The target is a DUF3310 domain-containing protein from Bacillales, possibly just one domain of it. Its site is a largely helical surface of charged, aliphatic and aromatic side chains.

Target sequence: MSNDNVQHPSHYTHGKYETIDVIEDITSGYDDGFTAHCVGTAVKYLYRAPHKHESPLEDLRKAAKYVEFAINRETKRAEENGKGTV

Starting design, an 81-residue minibinder: KLKNLKLSKDELRVYWIMWDELFDDDELSEEEAEKLFLEIRKAARTAVARSGAKNFIKKVKKMSDEERKKFFKDFIKEVNQ

Predicted structure:
């Protein structure tokens, strides 16, 4: 059995929906563009992790890294918003 | 002063196609990721403004992986020069 779909950019989905459609839906709920980007990138890596043949660890770590980027961004945004409120 | 620009749905589709193709790899710092986000966002907005998301996506779906990667690199460079 050959390894024909390990990493195929045009195969963004498996099952009931396209990965791109999921990412679009999830990211549309965020007000900040960079937060949305980081969340969407994390989701992409989570979808890929079980398909990276040798181990999901690398993509899981990448997903966690981008979640941290999103957290950092939202923390800064919350500080900025709270700063304007007494 | 933060700029909270969100991409439209059409721009997001083009954006993610380019990001996924080019930055599969990873060792980006947060600062690098933000810079690339801004560059690819501009490229995605330009692609949508000039030819629309549907036309852009149909064009790149016909390309091989190698052709698509080269096209995206060249396009992003041109838009951000």

Every verdict on binding comes from a predicted score, and the structures too are computed, not measured. Each step changes two binder residues in the reference, the best design so far, so neither change is seen alone.

## Step 1: Asn4 and Asp24

Binder loop residue Asn4 grazes target Asp31, Asp32 and Arg77, and loop residue Asp24 grazes target Tyr45. What follows from Asn4 to Trp and Asp24 to Ala?

The score is about level, so the start remains the reference. Trp4 rests on target Asp32, and Ala24 makes a backbone hydrogen bond to Tyr45. The binder shifts, trading a salt bridge with target Arg73 for one with Lys65, so the effects may cancel.

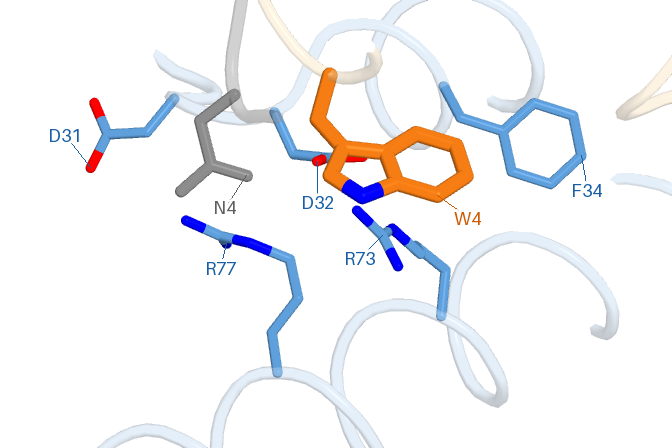
Asn4 to Trp, with the old side chain gray, the new one orange, and target residues including Asp31, Asp32 and Arg77 blue. In every panel, a dashed line is a polar contact in that particular model; a bond that most other predictions lack is treated as absent in the text.

## Step 2: Arg13 and Asp24

Arg13, in the binder's first helix, forms salt bridges with target Asp21 and Glu24, while Asp24 skims target Tyr45. How do Arg13 to Val and Asp24 to Asn fare?

They bring a predicted loss and are dropped. In a shifted pose, Val13 lies against target Ile20, and Asn24 hydrogen-bonds to target Tyr45 and Arg48. The likely cost is that valine offers the two acids no polar partner.

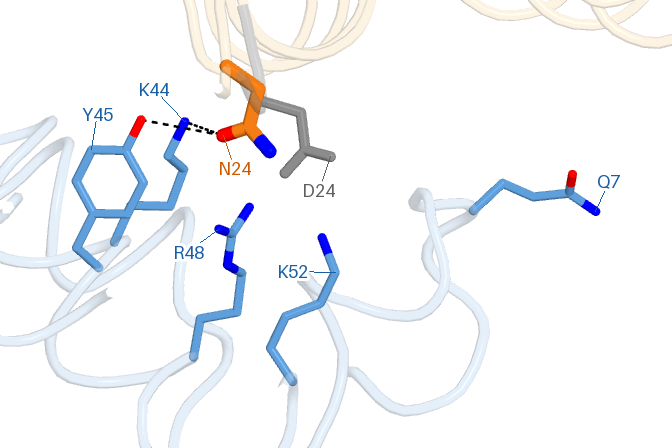
Asp24 to Asn, with target Lys44, Tyr45, Arg48 and Lys52.

## Step 3: Phe23 and Asp25

In the loop after that helix, Phe23 brushes target Lys44 and Tyr45, and Asp25 has a backbone hydrogen bond to Tyr45. What comes of Phe23 to Tyr and Asp25 to Glu?

The predicted effect is roughly neutral, and the reference stands. Tyr23 finds no lasting partner, and Glu25 only just reaches target Lys62. As the pose moves, binder Asp24 takes up a backbone bond to Tyr45, perhaps compensating.

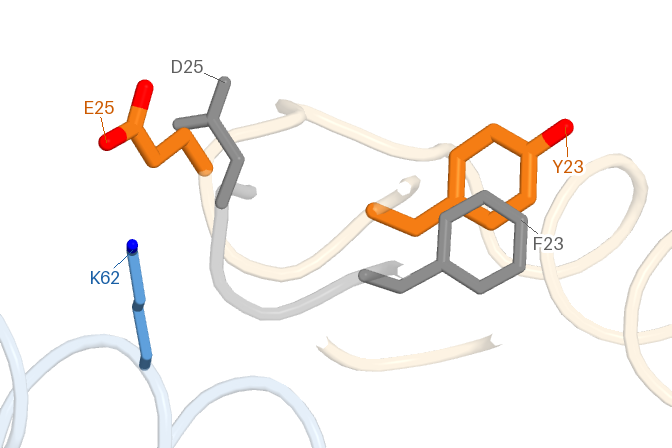
Phe23 to Tyr and Asp25 to Glu, with target Lys62.

## Step 4: Trp16 and Asp20

On the first helix, Trp16 covers target Ile23, Thr27, His37 and Gly40, and Asp20 pairs with target Lys44. Where do Trp16 to Leu and Asp20 to Tyr leave the design?

It performs much like the reference in silico and is not kept. Leu16 meets target Ile23 and Glu24, while Tyr20 spreads over target Lys16, Thr19, Ile20 and Lys44. The new ring may make up for the lost tryptophan surface and salt bridge.

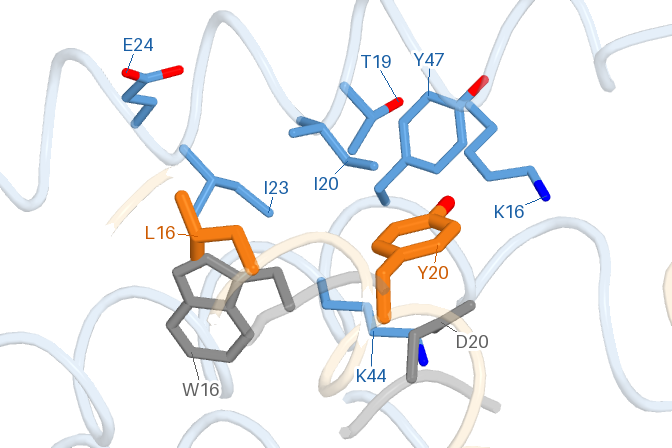
Trp16 to Leu and Asp20 to Tyr, with target Lys16, Ile20, Ile23 and Lys44.

## Step 5: Lys6 and Glu30

Loop residue Lys6 bonds to the backbone of target Ser28 and touches Asp31. Glu30, in the second helix, lies against target Phe34 and Phe69, hydrogen-bonds to Asn72 and pairs with Lys76. What do Lys6 to Leu and Glu30 to Arg do?

The modelled interaction gets weaker, so the reference stays. Leu6 has no stable contact, and Arg30 keeps only the two phenylalanines. Lost polar bonds at either position could be responsible, as could a positive charge near target Lys76.

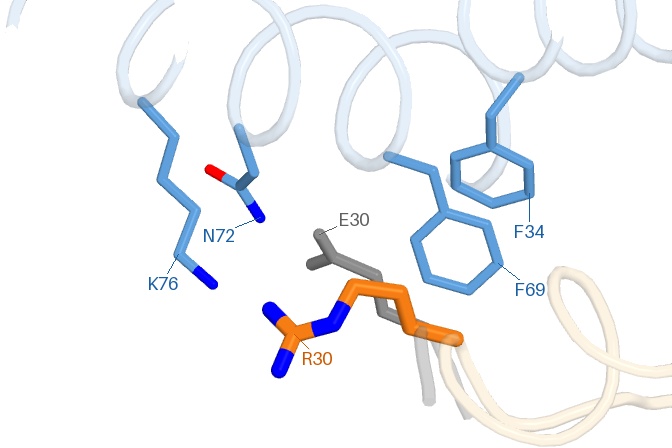
Glu30 to Arg, with target Phe34, Phe69, Asn72 and Lys76.

## Step 6: Asn4 and Glu30

Asn4 sits loosely by target Asp31, Asp32 and Arg77, and Glu30 engages target Phe34, Phe69, Asn72 and Lys76. What about two conservative changes, Asn4 to Gln and Glu30 to Asp?

This design is inferior by the score and is set aside. Gln4 grazes Asp31, while Asp30 retains Phe69 and Asn72 but loses Phe34 and Lys76. Aspartate has the same charge but is one carbon shorter, which suggests that reach matters here.

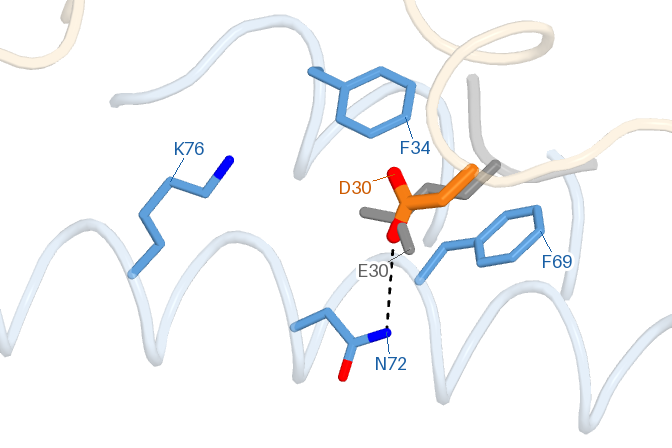
Glu30 to Asp, with target Phe34, Phe69, Asn72 and Lys76.

## Step 7: Asp24 and Leu28

Between the first two helices, Asp24 skims target Tyr45, and Leu28 makes a backbone hydrogen bond to target Lys65. How do Asp24 to Phe and Leu28 to Glu compare?

They give a predicted gain, and both enter the reference. Glu28 keeps the backbone bond and adds a hydrogen bond to target Tyr66, which a leucine side chain cannot make. Phe24 still only skims Tyr45, while binder Asp20 gains a salt bridge with target Lys16. The added polar links plausibly explain the gain.

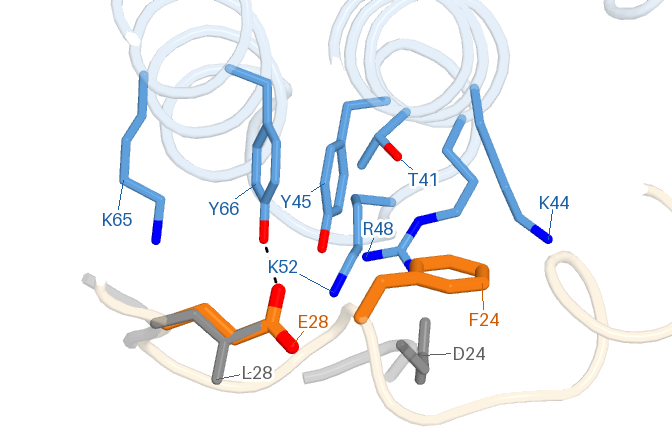
Asp24 to Phe and Leu28 to Glu, with target Tyr45, Lys65 and Tyr66.

## Step 8: Glu30 and Ala33

Glu30 and Ala33, on the second helix, both rest against target Phe34 and Phe69, and Glu30 bonds to Asn72. What results from Glu30 to Gln and Ala33 to Trp?

The design underperforms by a wide margin in silico and is discarded. Gln30 keeps those contacts, and Trp33 adds target His37 and Tyr66, but salt bridges to target Lys16 and Arg73 disappear. The bulky ring may disturb the wider fit, though the lost charge could also count.

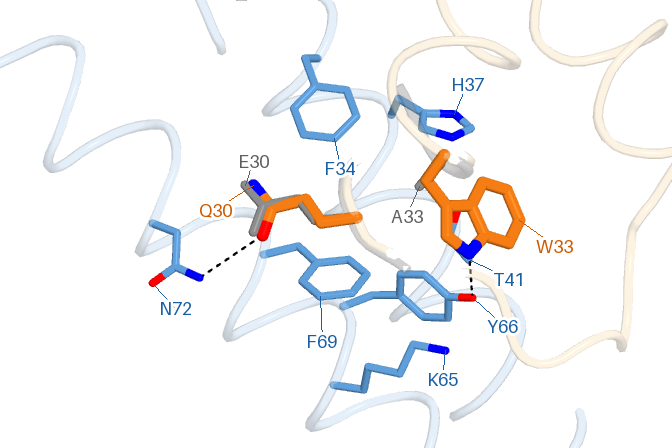
Glu30 to Gln and Ala33 to Trp, with target Phe34, His37, Tyr66, Phe69 and Asn72.

## Step 9: Lys3 and Lys61

Loop residue Lys3 brushes target Asp32 and Arg73, and Lys61, in the third helix, leans on target Tyr17. What is the effect of Lys3 to Glu and Lys61 to Arg?

The modelled interaction hardly changes, and neither is kept. Glu3 remains peripheral, and Arg61 leaves Tyr17. New contacts elsewhere, including a backbone bond between binder Leu5 and target Gly33, bring no evident benefit.

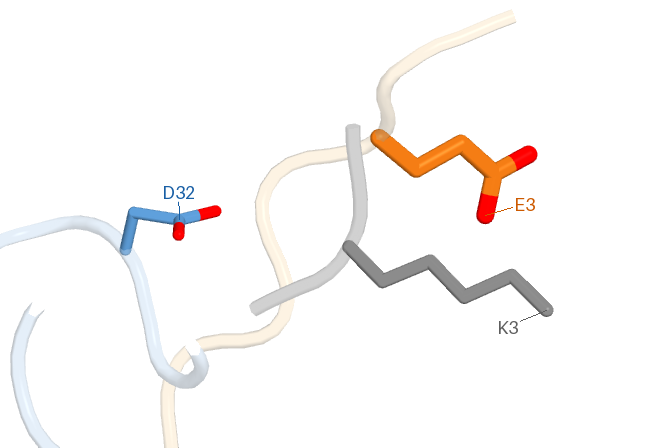
Lys3 to Glu, with target Asp32.

## Step 10: Lys3 and Phe37

Lys3 lies loosely near target Asp32 and Arg73, while Phe37, in the second helix, covers target Gly33, Phe34 and His37. What happens with Lys3 to Arg and Phe37 to Leu?

The predicted effect is negative, leaving the reference in place. Arg3 grazes Gly33 and Phe34. Leu37 no longer reaches Gly33, and binder Ala33 loses target Phe69. A flat ring probably fits this patch better than a smaller, branched side chain.

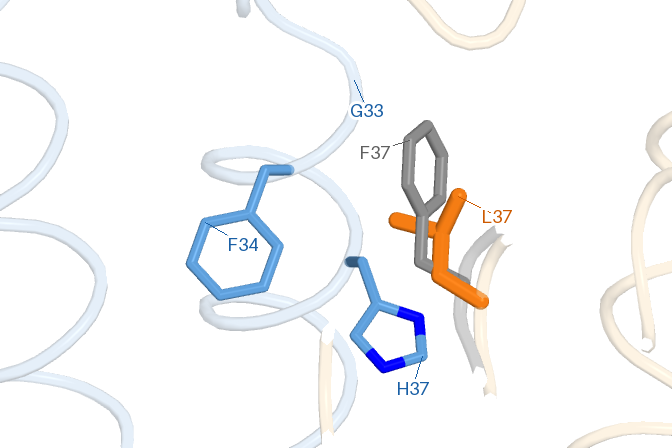
Phe37 to Leu, with target Gly33, Phe34 and His37.

## Step 11: Lys1 and Ala33

Lys1, at the binder's tip, has no regular partner, and Ala33 sits against target Phe34 and Phe69. How does the design respond to Lys1 to Arg and Ala33 to Glu?

It is about equal by the score and is not adopted. Arg1 pairs with target Glu80. Glu33 keeps Phe34, gives up Phe69 and hydrogen-bonds to target His37 and Tyr66. A flexible polar side chain apparently can be accommodated here.

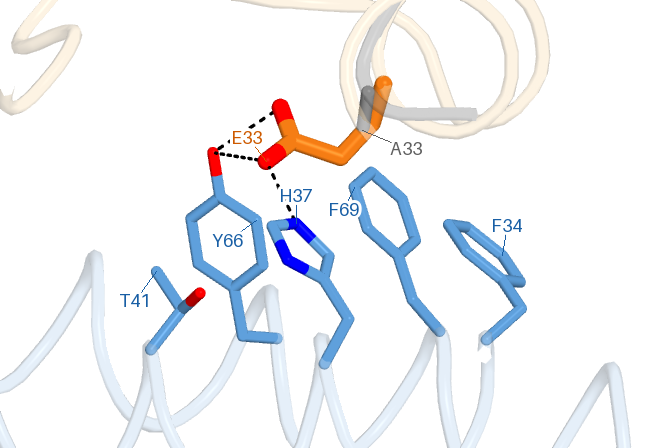
Ala33 to Glu, with target Phe34, His37, Tyr66 and Phe69.

## Step 12: Arg13 and Lys61

Arg13 bridges target Asp21 and Glu24, and Lys61 touches target Tyr17. What do Arg13 to His and Lys61 to Phe bring?

There is no clear predicted gain or loss, so the reference holds. His13 hydrogen-bonds to Glu24, and Phe61 stays against Tyr17. Unlike valine, histidine preserves a polar link to the acidic patch, which may be enough.

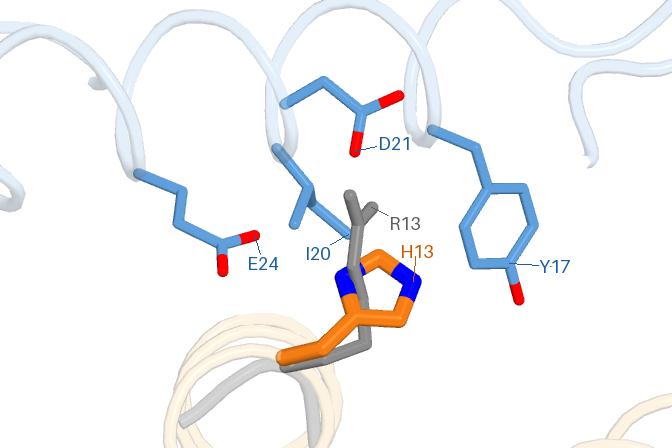
Arg13 to His, with target Tyr17, Ile20, Asp21 and Glu24.

## Step 13: Ile17 and Asp20

On the first helix, Ile17 rests on target Tyr17 and Ile20. Binder Asp20 also touches Ile20 and forms salt bridges with target Lys16 and Lys44. What follows from Ile17 to Ala and Asp20 to Val?

The modelled interaction gets much weaker, and both are dropped. Ala17 scarcely reaches Ile20, and Val20 touches it without either salt bridge. Whereas the earlier tyrosine at position 20 supplied broad contact, this pair seems to remove hydrophobic surface and charge pairing with nothing in return.

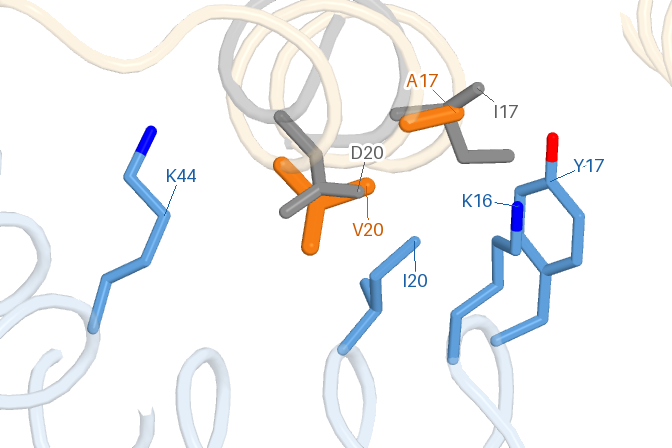
Ile17 to Ala and Asp20 to Val, with target Lys16, Tyr17, Ile20 and Lys44.

## Step 14: Lys3 and Lys9

Lys3 has glancing contact with target Asp32 and Arg73, as does first-helix Lys9 with target Glu24. How do Lys3 to Tyr and Lys9 to Arg fare?

In silico the result is a near tie, and the reference remains. Tyr3 settles against target Arg77, while Arg9 holds no consistent contact. Both positions probably contribute little.

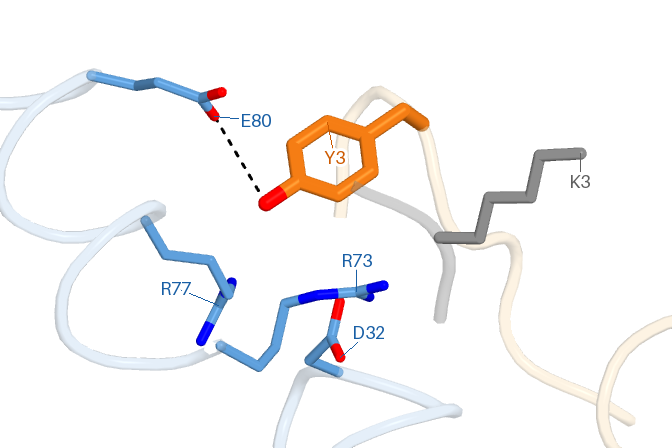
Lys3 to Tyr, with target Asp32, Arg73, Arg77 and Glu80.

## Step 15: Asn4 and Lys61

Asn4 grazes target Asp31 and Asp32, and Lys61 leans on target Tyr17. What comes of Asn4 to Glu and Lys61 to Arg?

The predicted effect is negligible, and neither is carried forward. Neither new side chain keeps hold of the target, again suggesting that the Lys61 contact is dispensable.

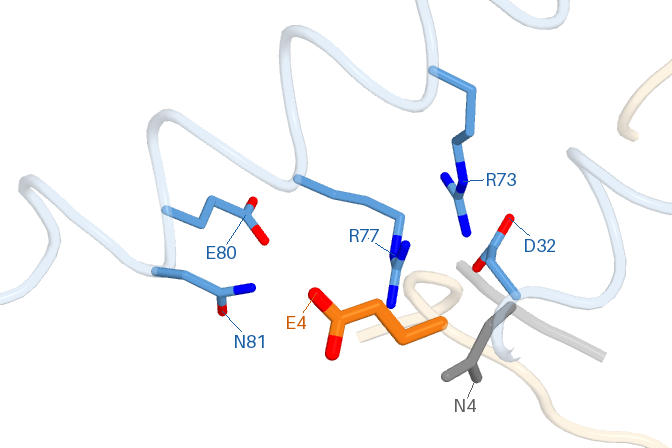
Asn4 to Glu, with the old binder overlaid on the new pose beside target Asp32, Arg73 and Arg77.

## Step 16: Trp19 and Ala33

In the reference, first-helix Trp19 lies against target Thr41 and Lys44, and Ala33 against target Phe34 and Phe69. Where do Trp19 to Thr and Ala33 to Phe lead?

They produce a large predicted loss and are rejected. Thr19 makes only a backbone hydrogen bond to Lys44. Phe33 adds target His37, Cys38, Thr41 and Tyr66, yet binder Asp25 loses its salt bridge with target Arg48, and binder Trp16 loses target Glu24. Crowding at position 33 would echo step 8, but removing Trp19 may matter as much.

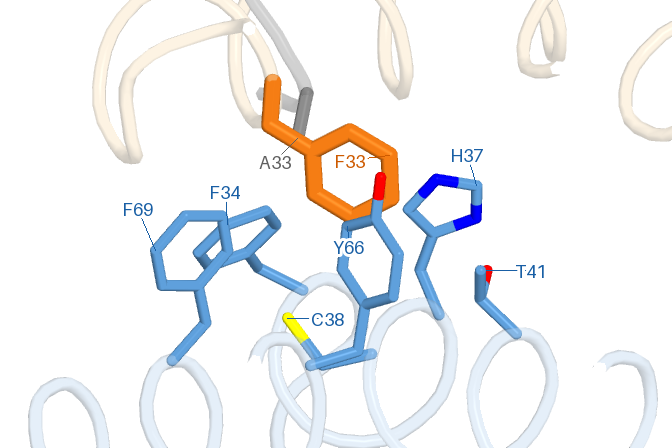
Ala33 to Phe, with target Phe34, His37, Cys38, Thr41, Tyr66 and Phe69.

## Step 17: Leu12 and Phe37

First-helix Leu12 touches target Glu24, and Phe37 covers target Gly33, Phe34 and His37. What happens with Leu12 to Val and Phe37 to Tyr?

The design outperforms the reference in silico and replaces it. Val12 and Tyr37 have the same partners as their predecessors, so the contacts do not explain the gain.

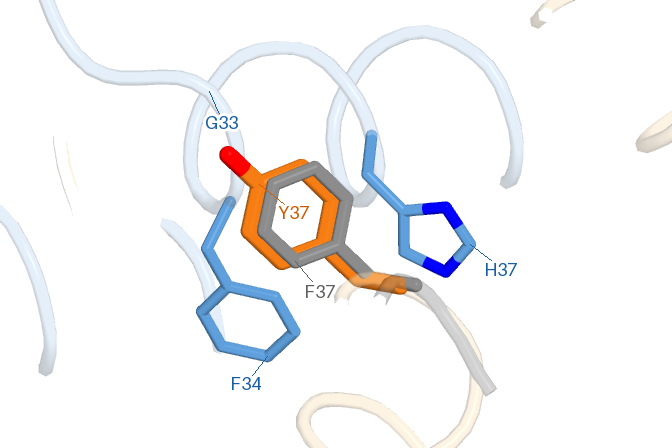
Phe37 to Tyr, with target Gly33, Phe34 and His37.

## The resulting design

The best design comes from step 17 and carries Leu12 to Val, Asp24 to Phe, Leu28 to Glu and Phe37 to Tyr. It is far superior to the start by the score, and its interface is predicted with confidence.

Final sequence: KLKNLKLSKDEVRVYWIMWDELFFDDEESEEEAEKLYLEIRKAARTAVARSGAKNFIKKVKKMSDEERKKFFKDFIKEVNQ

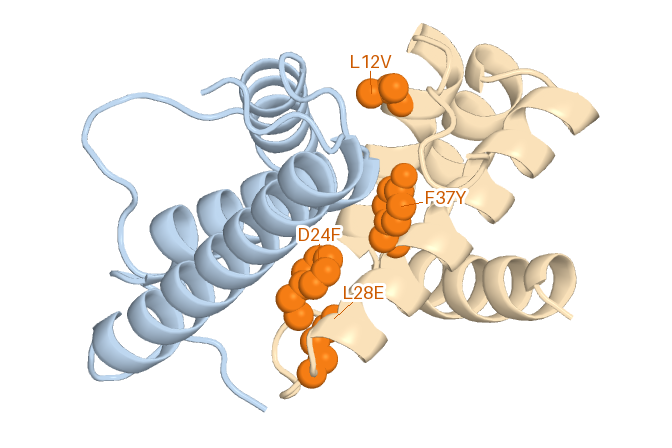
The whole final complex, with the target pale blue, the binder pale orange and the side chains that differ from the start as orange spheres.

## What the predictions favor

On the binder's first helix, the predictions favor large hydrophobic side chains framed by polar ones. Trp16 and Trp19 cover the surface around target Ile23 and Gly40, and Ile17 meets target Tyr17 and Ile20. Position 13 appears to need a polar partner for target Glu24, such as arginine or histidine. Position 20 suits an acid between target Lys16 and Lys44, although tyrosine is tolerated alongside binder Leu16.

In the following loop, the favored design has Asp25 pairing with target Arg48 and Lys52, and Glu28, introduced together with Phe24, bonding to target Tyr66. The second helix fits around target Phe34, His37 and Phe69. It does best with glutamate at 30, a small or flexible residue at 33 and an aromatic ring at 37.

Designs with predicted losses suggest avoiding valine at 13, large rings at 33, leucine at 37, replacement of Glu30, threonine at 19, and joint removal of Ile17 and Asp20, though each suspect comes with a second change. Changes at positions 1, 3, 4, 9 and 61 show no predicted benefit, and extra contacts at one residue appear to be worth little when the surrounding fit suffers.